# Designing a nanobody against a divalent ion tolerance protein

An arginine stands among glutamates on a helix of the target, a divalent ion tolerance protein from Sphingomonadaceae. The site takes in this helix, a second helix and the loop after it. All structures and binding effects here are computed, and none was measured.

Target sequence: MNDIALLFSTFPSRVEAERVAETVLTERLAACVNILAPCHSIYRWQGAIERGDEVPALFKTVPQLAGQLRDRIAALHPYDLPTIEAWPVSAAAAVSDWIAAETG

Starting nanobody: QVQLQESGGGLVQAGGSLRLSCVASGRFSDSSYMVWFRQAPGKERKFVAAIKDDETGYAESVKGRFTISRDNAKNTVHLQMNSLKPEDTAVYYCHSVDADEGAIYWGKGTQVTVSS

Co-folded model of the target and the binder:
């Protein structure tokens, strides 16, 4: 088992998620992006509870690129304050090898 | 192979308008996103607007005030900026990433200054 990095962010639409995904894949900052079904978000913002539909995306990269990928997703993101979470995960060696070969 | 050249920047009072243009020369694929970024003093470059085919996207802070468009020849992209605010002051960059070749292109940037 070798570590990879997962990054998670939500987008206002599938089109925006696809734009960001295609960009970071083309830049080789990520090897794979899973764009998920829409979710219903409920959150606090400026003292109120807000609601909206969003499109979640999972980005997969190598651990050493996670910070750079996070910063790039933030720069590309349509929100002023996007949430972008990152965590290390274990993957089979063949998967981590593929991710390493397709990044950097 | 591809060169991007911005124009249309300048000094404008708050509430005013500017129209930026980005001309692409050389081999240009219309299957790539054409993107405007901006960089305010002391800040990182940040997404403003993008266009691919008929689909457009906007940063939350500019939605409803800025409009991105592309001309018939598809070699020029425009950013119409209305209701400008001092926080829109930045160098505006035209940007593209060629999905087929993986090549990254940036223009030189054009300064927009919005006085209060």

Numbering runs sequentially along each chain, with no antibody scheme. All swaps are in the binder, and each mutant is built on and compared with the best design so far.

Initially, binder Tyr33 rests on that arginine, target Arg19, and binder Lys52 forms a salt bridge with target Glu22. Framework residues cover the target's Ala75 to Tyr79.

## Mutant 1: phenylalanine in place of Tyr33, aspartate in place of Gly102

What follows from removing a hydroxyl and adding an acid?

Result: The mutant is a better predicted binder, and both swaps are kept. In CDR1, Phe33 extends the tyrosine's packing on target Arg19 to Val15 and Glu18, plausibly because a nonpolar ring suits their hydrocarbon portions. Position 102 in CDR3 still only grazes target Thr26, and binder Lys46 loses its contacts.

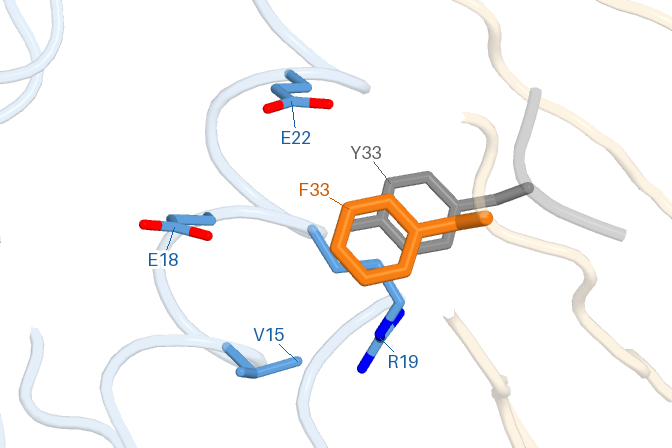
Phenylalanine in place of Tyr33 by target Val15, Glu18, Arg19 and Glu22, with old side chains gray, new ones orange and target residues blue. These views use one predicted model apiece and draw its polar contacts as dashes; the text goes by what most predictions agree on, which may be fewer bonds.

## Mutant 2: threonine in place of Glu55, aspartate in place of Ala59, glutamine in place of Ala99

How do these three polar replacements fare?

Result: They score far below the best design so far, with no reliable pose. In CDR2, Glu55 lay against target Val15 and Ala59 skimmed target Pro78; in CDR3, Ala99 met target Glu22. Aspartate may be repelled by target Asp80, but no swap is isolated.

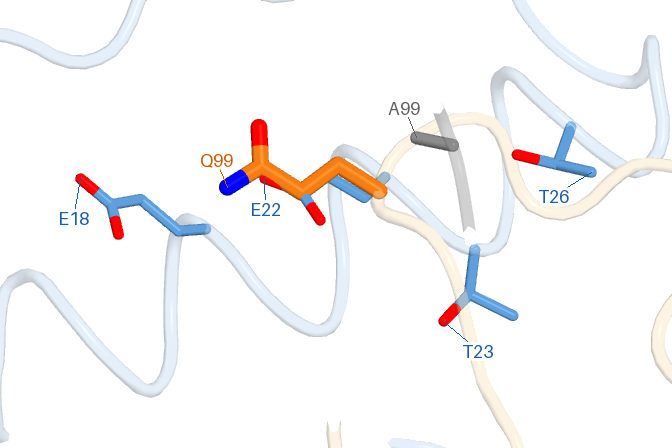
Glutamine in place of Ala99, overlaid on the earlier pose near target Glu22 and Thr26.

## Mutant 3: tyrosine in place of Phe33, proline in place of Lys52

What happens when the hydroxyl returns alongside a proline?

Result: The pair is computed to be highly unfavorable, and docking becomes uncertain. Tyr33 worked within the starting interface, so suspicion falls on proline. Lys52 by now only brushed target Glu22, but proline removes its charge and may distort CDR2.

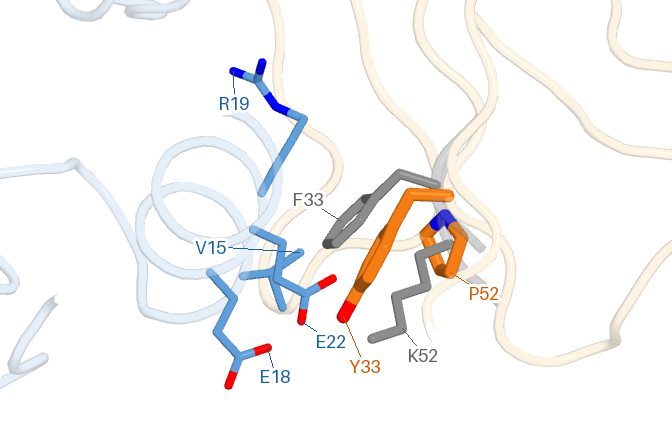
Tyrosine at 33 and proline at 52, overlaid on the earlier pose near target Arg19 and Glu22.

## Mutant 4: arginine in place of Gly57, glutamate in place of Asp102, leucine in place of Ile104

How does a bulky CDR2 swap combine with two conservative ones?

Result: This is a much poorer predicted binder, without a dependable pose. Gly57 grazed target Glu16, Asp102 grazed target Thr26, and Ile104 lay on target Thr26 and Glu27. Losing glycine could strain the loop, though the contacts cannot say.

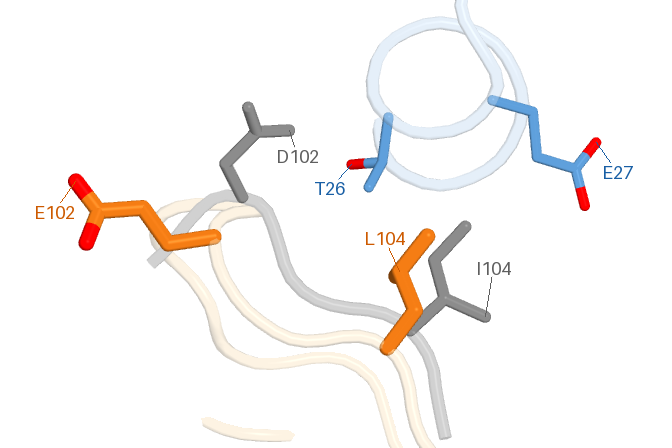
Leucine at 104 and glutamate at 102, overlaid on the earlier pose near target Thr26 and Glu27.

## Mutant 5: phenylalanine in place of Tyr58, glutamine in place of Ile104

What if one position loses polarity and another gains it?

Result: The mutant scores above the best design so far and replaces it. Gln104 retains isoleucine's packing on target Thr26 and Glu27, polar neighbors that may suit an amide. Phe58 stays lightly against target Pro78 but leaves Glu16, while binder Phe33 gains target Glu22.

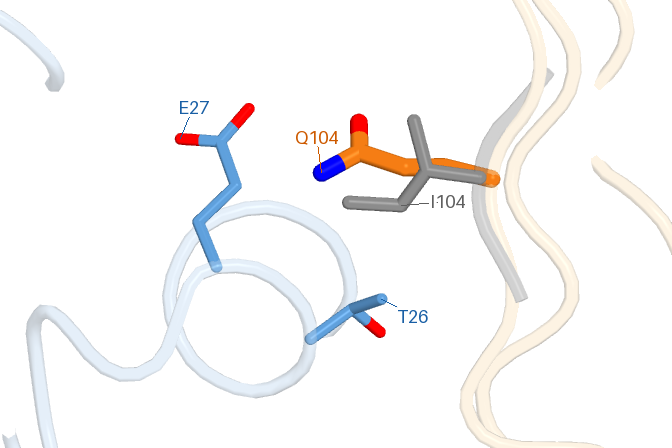
Glutamine in place of Ile104 beside target Thr26 and Glu27.

## Mutant 6: glutamate in place of Val35, tyrosine in place of Val97

How does the helix receive an acid and a ring?

Result: The combination is computed to be strongly unfavorable and yields no trustworthy pose. Val35 in CDR1 hardly reached target Arg19, while Val97 in CDR3 sat against target Glu22 and Thr23. An acid should complement arginine, so crowding by tyrosine seems the likelier cause.

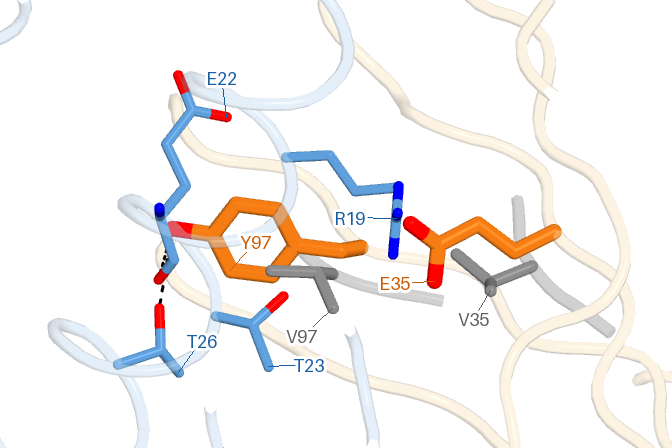
Tyrosine at 97 and glutamate at 35 with target Arg19, Glu22, Thr23 and Thr26.

## Mutant 7: leucine in place of Phe33, isoleucine in place of Phe58, glycine in place of Ala99

What do three smaller side chains do?

Result: They make a far poorer predicted binder whose placement is unresolved. Phe33 spanned four target residues, Ala99 met target Glu22, and Phe58 skimmed target Pro78. Reduced packing against the helix may be responsible.

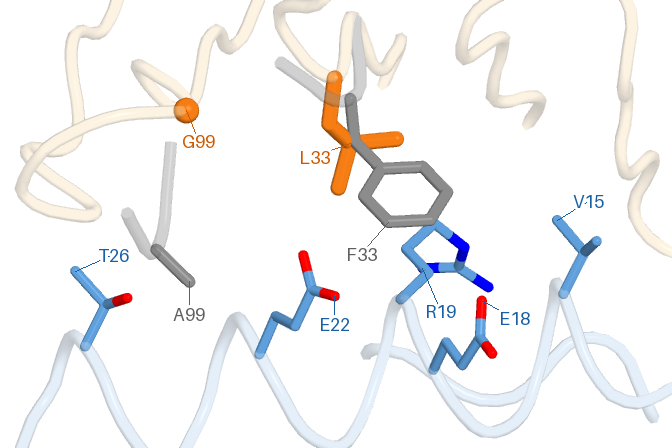
Leucine at 33 and glycine at 99, overlaid on the earlier pose near target Val15, Arg19 and Glu22.

## Mutant 8: leucine in place of Phe28, arginine in place of Lys52, tyrosine in place of Phe58

Does the kind of positive side chain matter?

Result: The trio is computed to be favorable and is carried forward. Where lysine only brushed target Glu22, Arg52 forms salt bridges with both Glu18 and Glu22. Its broad guanidinium group probably explains the gain, since position 28 makes no lasting contact and position 58 still just grazes target Pro78.

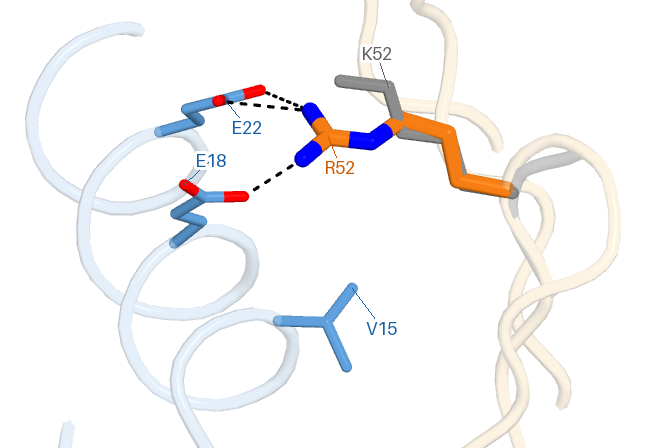
Arginine in place of Lys52 with target Val15, Glu18 and Glu22.

## Mutant 9: leucine in place of Arg52, tyrosine in place of His95, tyrosine in place of Ala99

How does neutral bulk compare with charge?

Result: It scores far below the best design so far, and no pose is convincing. Leucine cannot reproduce the two salt bridges. The tyrosines may also crowd CDR3, where His95 skimmed target Thr23 and Ala99 met target Glu22.

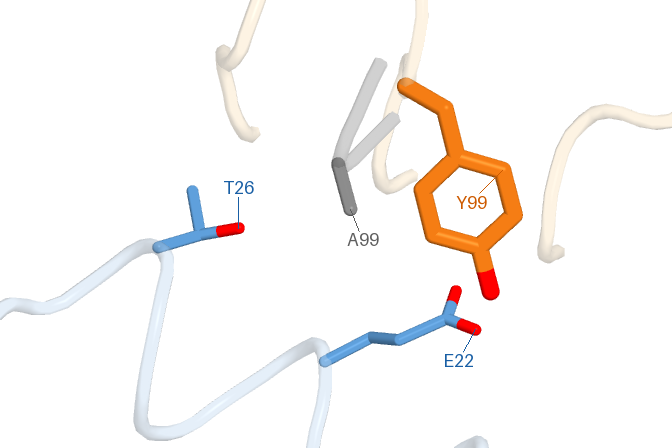
Tyrosine in place of Ala99, overlaid on the earlier pose near target Glu22 and Thr26.

## Mutant 10: valine in place of Tyr58, arginine in place of Ala99, serine in place of Ala103

What does a second arginine near the glutamates bring?

Result: The mutant is a much poorer predicted binder. Arg99 adds a salt bridge with target Glu22, but binder Val97 loses that residue and binder Gln104 loses target Thr26. Positions 58 and 103 remain marginal. The contacts do not clearly explain so large a drop.

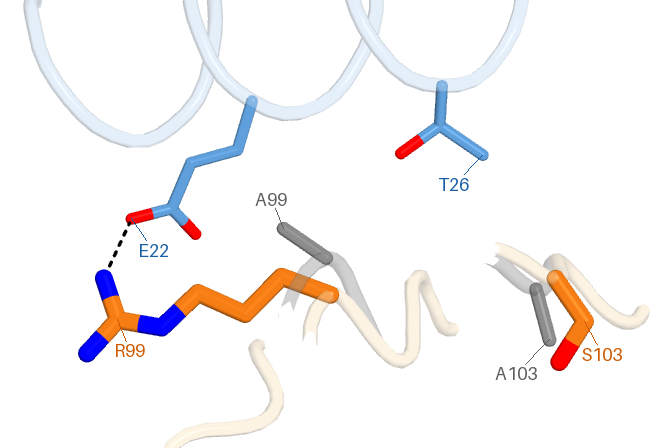
Arginine at 99 and serine at 103 beside target Glu22 and Thr26.

## Mutant 11: leucine in place of Ala59, tryptophan in place of Ala103

What comes of enlarging two alanines?

Result: The pair is computed to be about neutral and is not kept. Leu59 turns a glancing contact with target Pro78 into packing on Pro78 and Asp80, while Trp103 stays peripheral. Binder Val97 loses target Glu22 and Thr23, perhaps offsetting the gain.

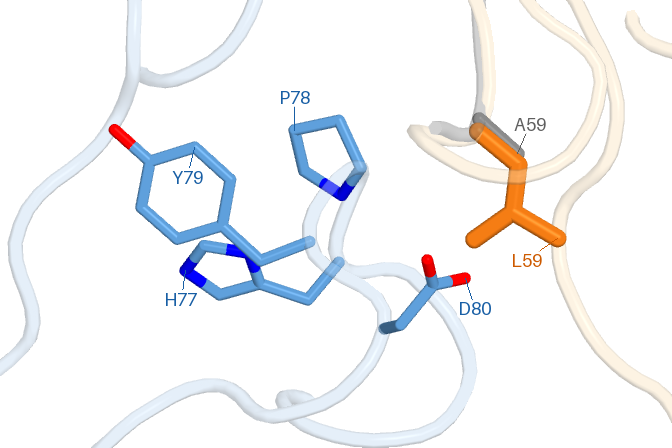
Leucine in place of Ala59 by the target loop from His77 to Asp80.

## Mutant 12: glutamate in place of Val35, phenylalanine in place of Ala59, asparagine in place of Val97

How does Glu35 fare with different partners?

Result: This is a better predicted binder and becomes the best design so far. Glu35 forms a salt bridge with target Arg19, which valine scarcely reached. Phe59 covers target Pro78, Tyr79 and Asp80. Asn97 trades valine's packing for hydrogen bonds to target Thr26 and the Glu22 backbone. All three may contribute, and Tyr97 now looks more suspect in mutant 6.

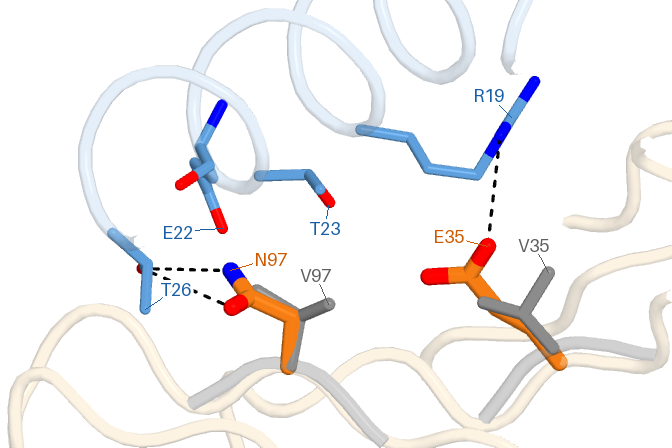
Asparagine at 97 and glutamate at 35 with target Arg19, Glu22, Thr23 and Thr26.

## Mutant 13: asparagine in place of Ala50, tyrosine in place of Arg52

What do uncharged polar groups do in CDR2?

Result: They are computed to be very unfavorable, leaving the pose in doubt. Tyrosine cannot supply arginine's charge to target Glu18 and Glu22. Asparagine also adds bulk where Ala50 skimmed target Arg19.

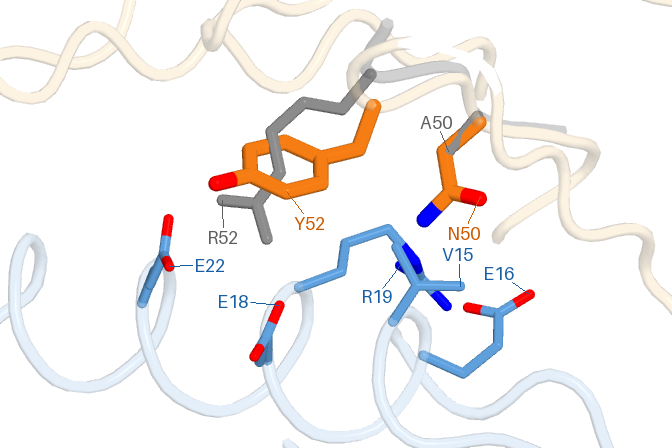
Tyrosine at 52 and asparagine at 50, overlaid on the earlier pose near target Glu18, Arg19 and Glu22.

## Mutant 14: tyrosine in place of Phe59, glycine in place of Ala103

What is the effect of adding a hydroxyl and dropping a methyl?

Result: The mutant scores below the best design so far. Tyr59 keeps the loop packing and adds a hydrogen bond to target Asp80, yet binder Asn97 stops packing on target Thr26. Glycine may loosen CDR3, or the hydroxyl may not repay shedding its water.

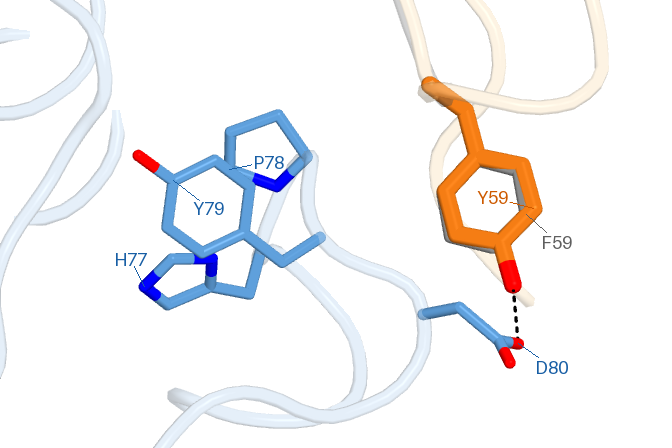
Tyrosine in place of Phe59 by target Pro78, Tyr79 and Asp80.

## Mutant 15: arginine in place of Ser31, histidine in place of Glu35, phenylalanine in place of Tyr58

How does histidine compare with an acid here?

Result: The mutant scores about level and is not adopted. His35 packs on target Arg19 and hydrogen-bonds to it, suggesting the salt bridge is replaceable. Arg31 loses serine's faint contact with target Glu22, and the backbone bond from position 58 to target Glu16 disappears.

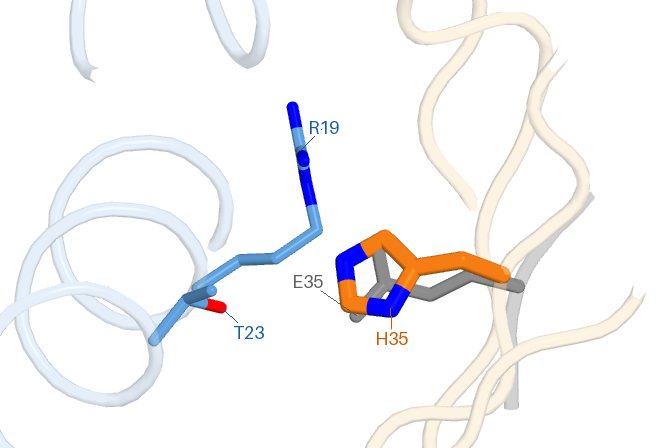
Histidine in place of Glu35 with target Arg19 and Thr23.

## Mutant 16: serine in place of Glu35, histidine in place of Phe59, lysine in place of Ala99

What happens when three contact residues change together?

Result: The mutant is a far poorer predicted binder. Ser35 hardly reaches target Arg19, and Lys99 only grazes target Glu22, where alanine packed. His59 keeps the loop packing and bonds to the target's Tyr79 backbone, so a weaker hold on the helix is the likelier cause.

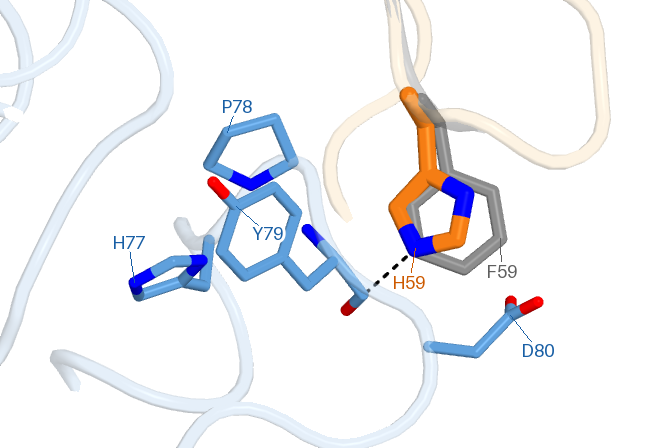
Histidine in place of Phe59 by the target loop from His77 to Asp80.

## Mutant 17: valine in place of Glu35, leucine in place of Ala99, alanine in place of Gln104

How do nonpolar replacements fare along the helix?

Result: They score far below the best design so far. Val35 gives up the salt bridge to target Arg19, and Ala104 loses glutamine's packing and hydrogen bond with target Glu27. Leu99 still meets target Glu22, but binder Asn97 exchanges its two hydrogen bonds for one to target Thr23. These polar losses probably add up.

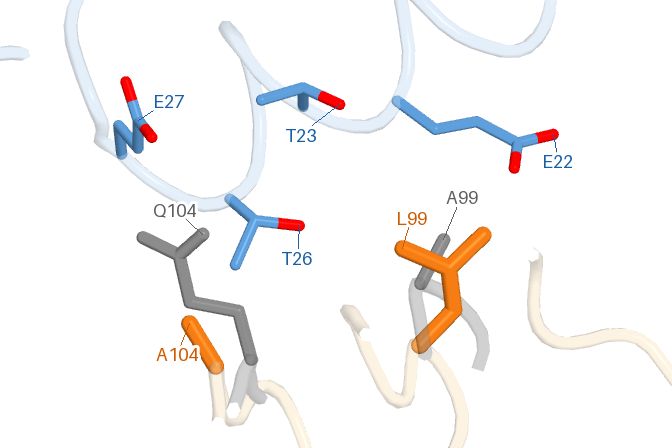
Alanine at 104 and leucine at 99 with target Glu22, Thr23, Thr26 and Glu27.

## Mutant 18: glycine in place of Ala50, aspartate in place of Thr56, tyrosine in place of Phe59

What do three swaps within CDR2 do?

Result: They are computed to be highly unfavorable. None of the three holds a lasting contact, whereas Phe59 covered the target loop and Ala50 and Thr56 skimmed target Arg19 and Val15. Tyr59 kept its packing in mutant 14, so the other swaps may be unsettling CDR2.

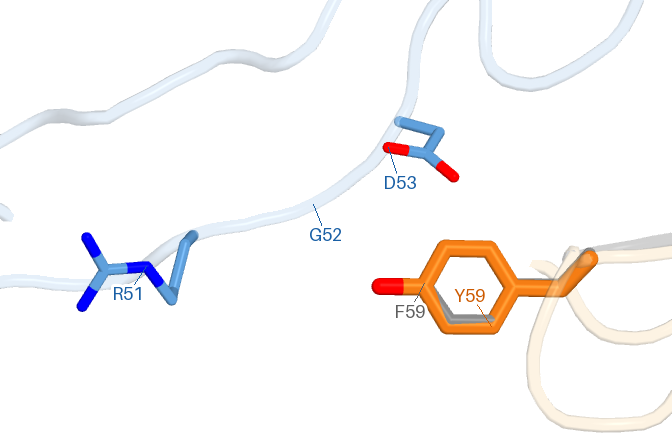
Tyrosine in place of Phe59, with the old binder overlaid on the new pose, and target Arg51, Gly52 and Asp53.

## The overall best design

Mutant 12 is a far better predicted binder than the start, with a confidently modelled interface. It carries Leu28, Phe33, Glu35, Arg52, Phe59, Asn97, Asp102 and Gln104.

Final sequence: QVQLQESGGGLVQAGGSLRLSCVASGRLSDSSFMEWFRQAPGKERKFVAAIRDDETGYFESVKGRFTISRDNAKNTVHLQMNSLKPEDTAVYYCHSNDADEDAQYWGKGTQVTVSS

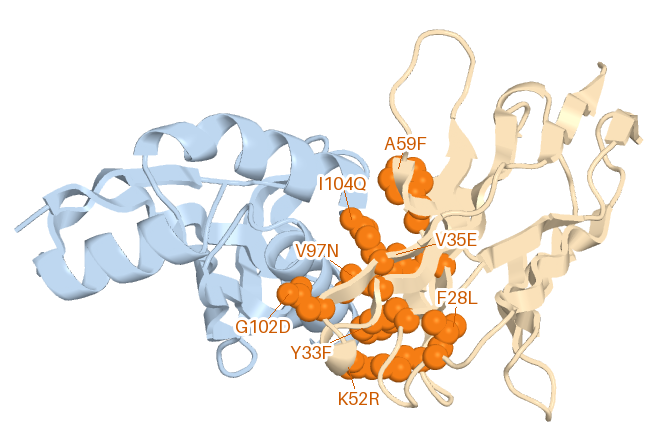
The final complex, target pale blue and binder pale orange, with side chains that differ from the start as orange spheres.

## What this target wants

Along the target's first helix, the predictions favor phenylalanine at binder position 33 over Val15, Glu18 and Arg19, glutamate or perhaps histidine at 35 facing Arg19, and arginine at 52 bridging Glu18 and Glu22. Amides at 97 and 104 suit target Thr26 and Glu27. Phenylalanine at 59 covers the target's Pro78 loop, alongside the unchanged framework contacts of Phe37, Phe47 and Glu60.

The predictions argue against uncharged residues at 52, a large ring at 97, polar residues at 59 and replacing Ala99. Because swaps always came in groups, these remain inferences. They also caution against trusting one added salt bridge or hydrogen bond, since several mutants gained one and still scored lower.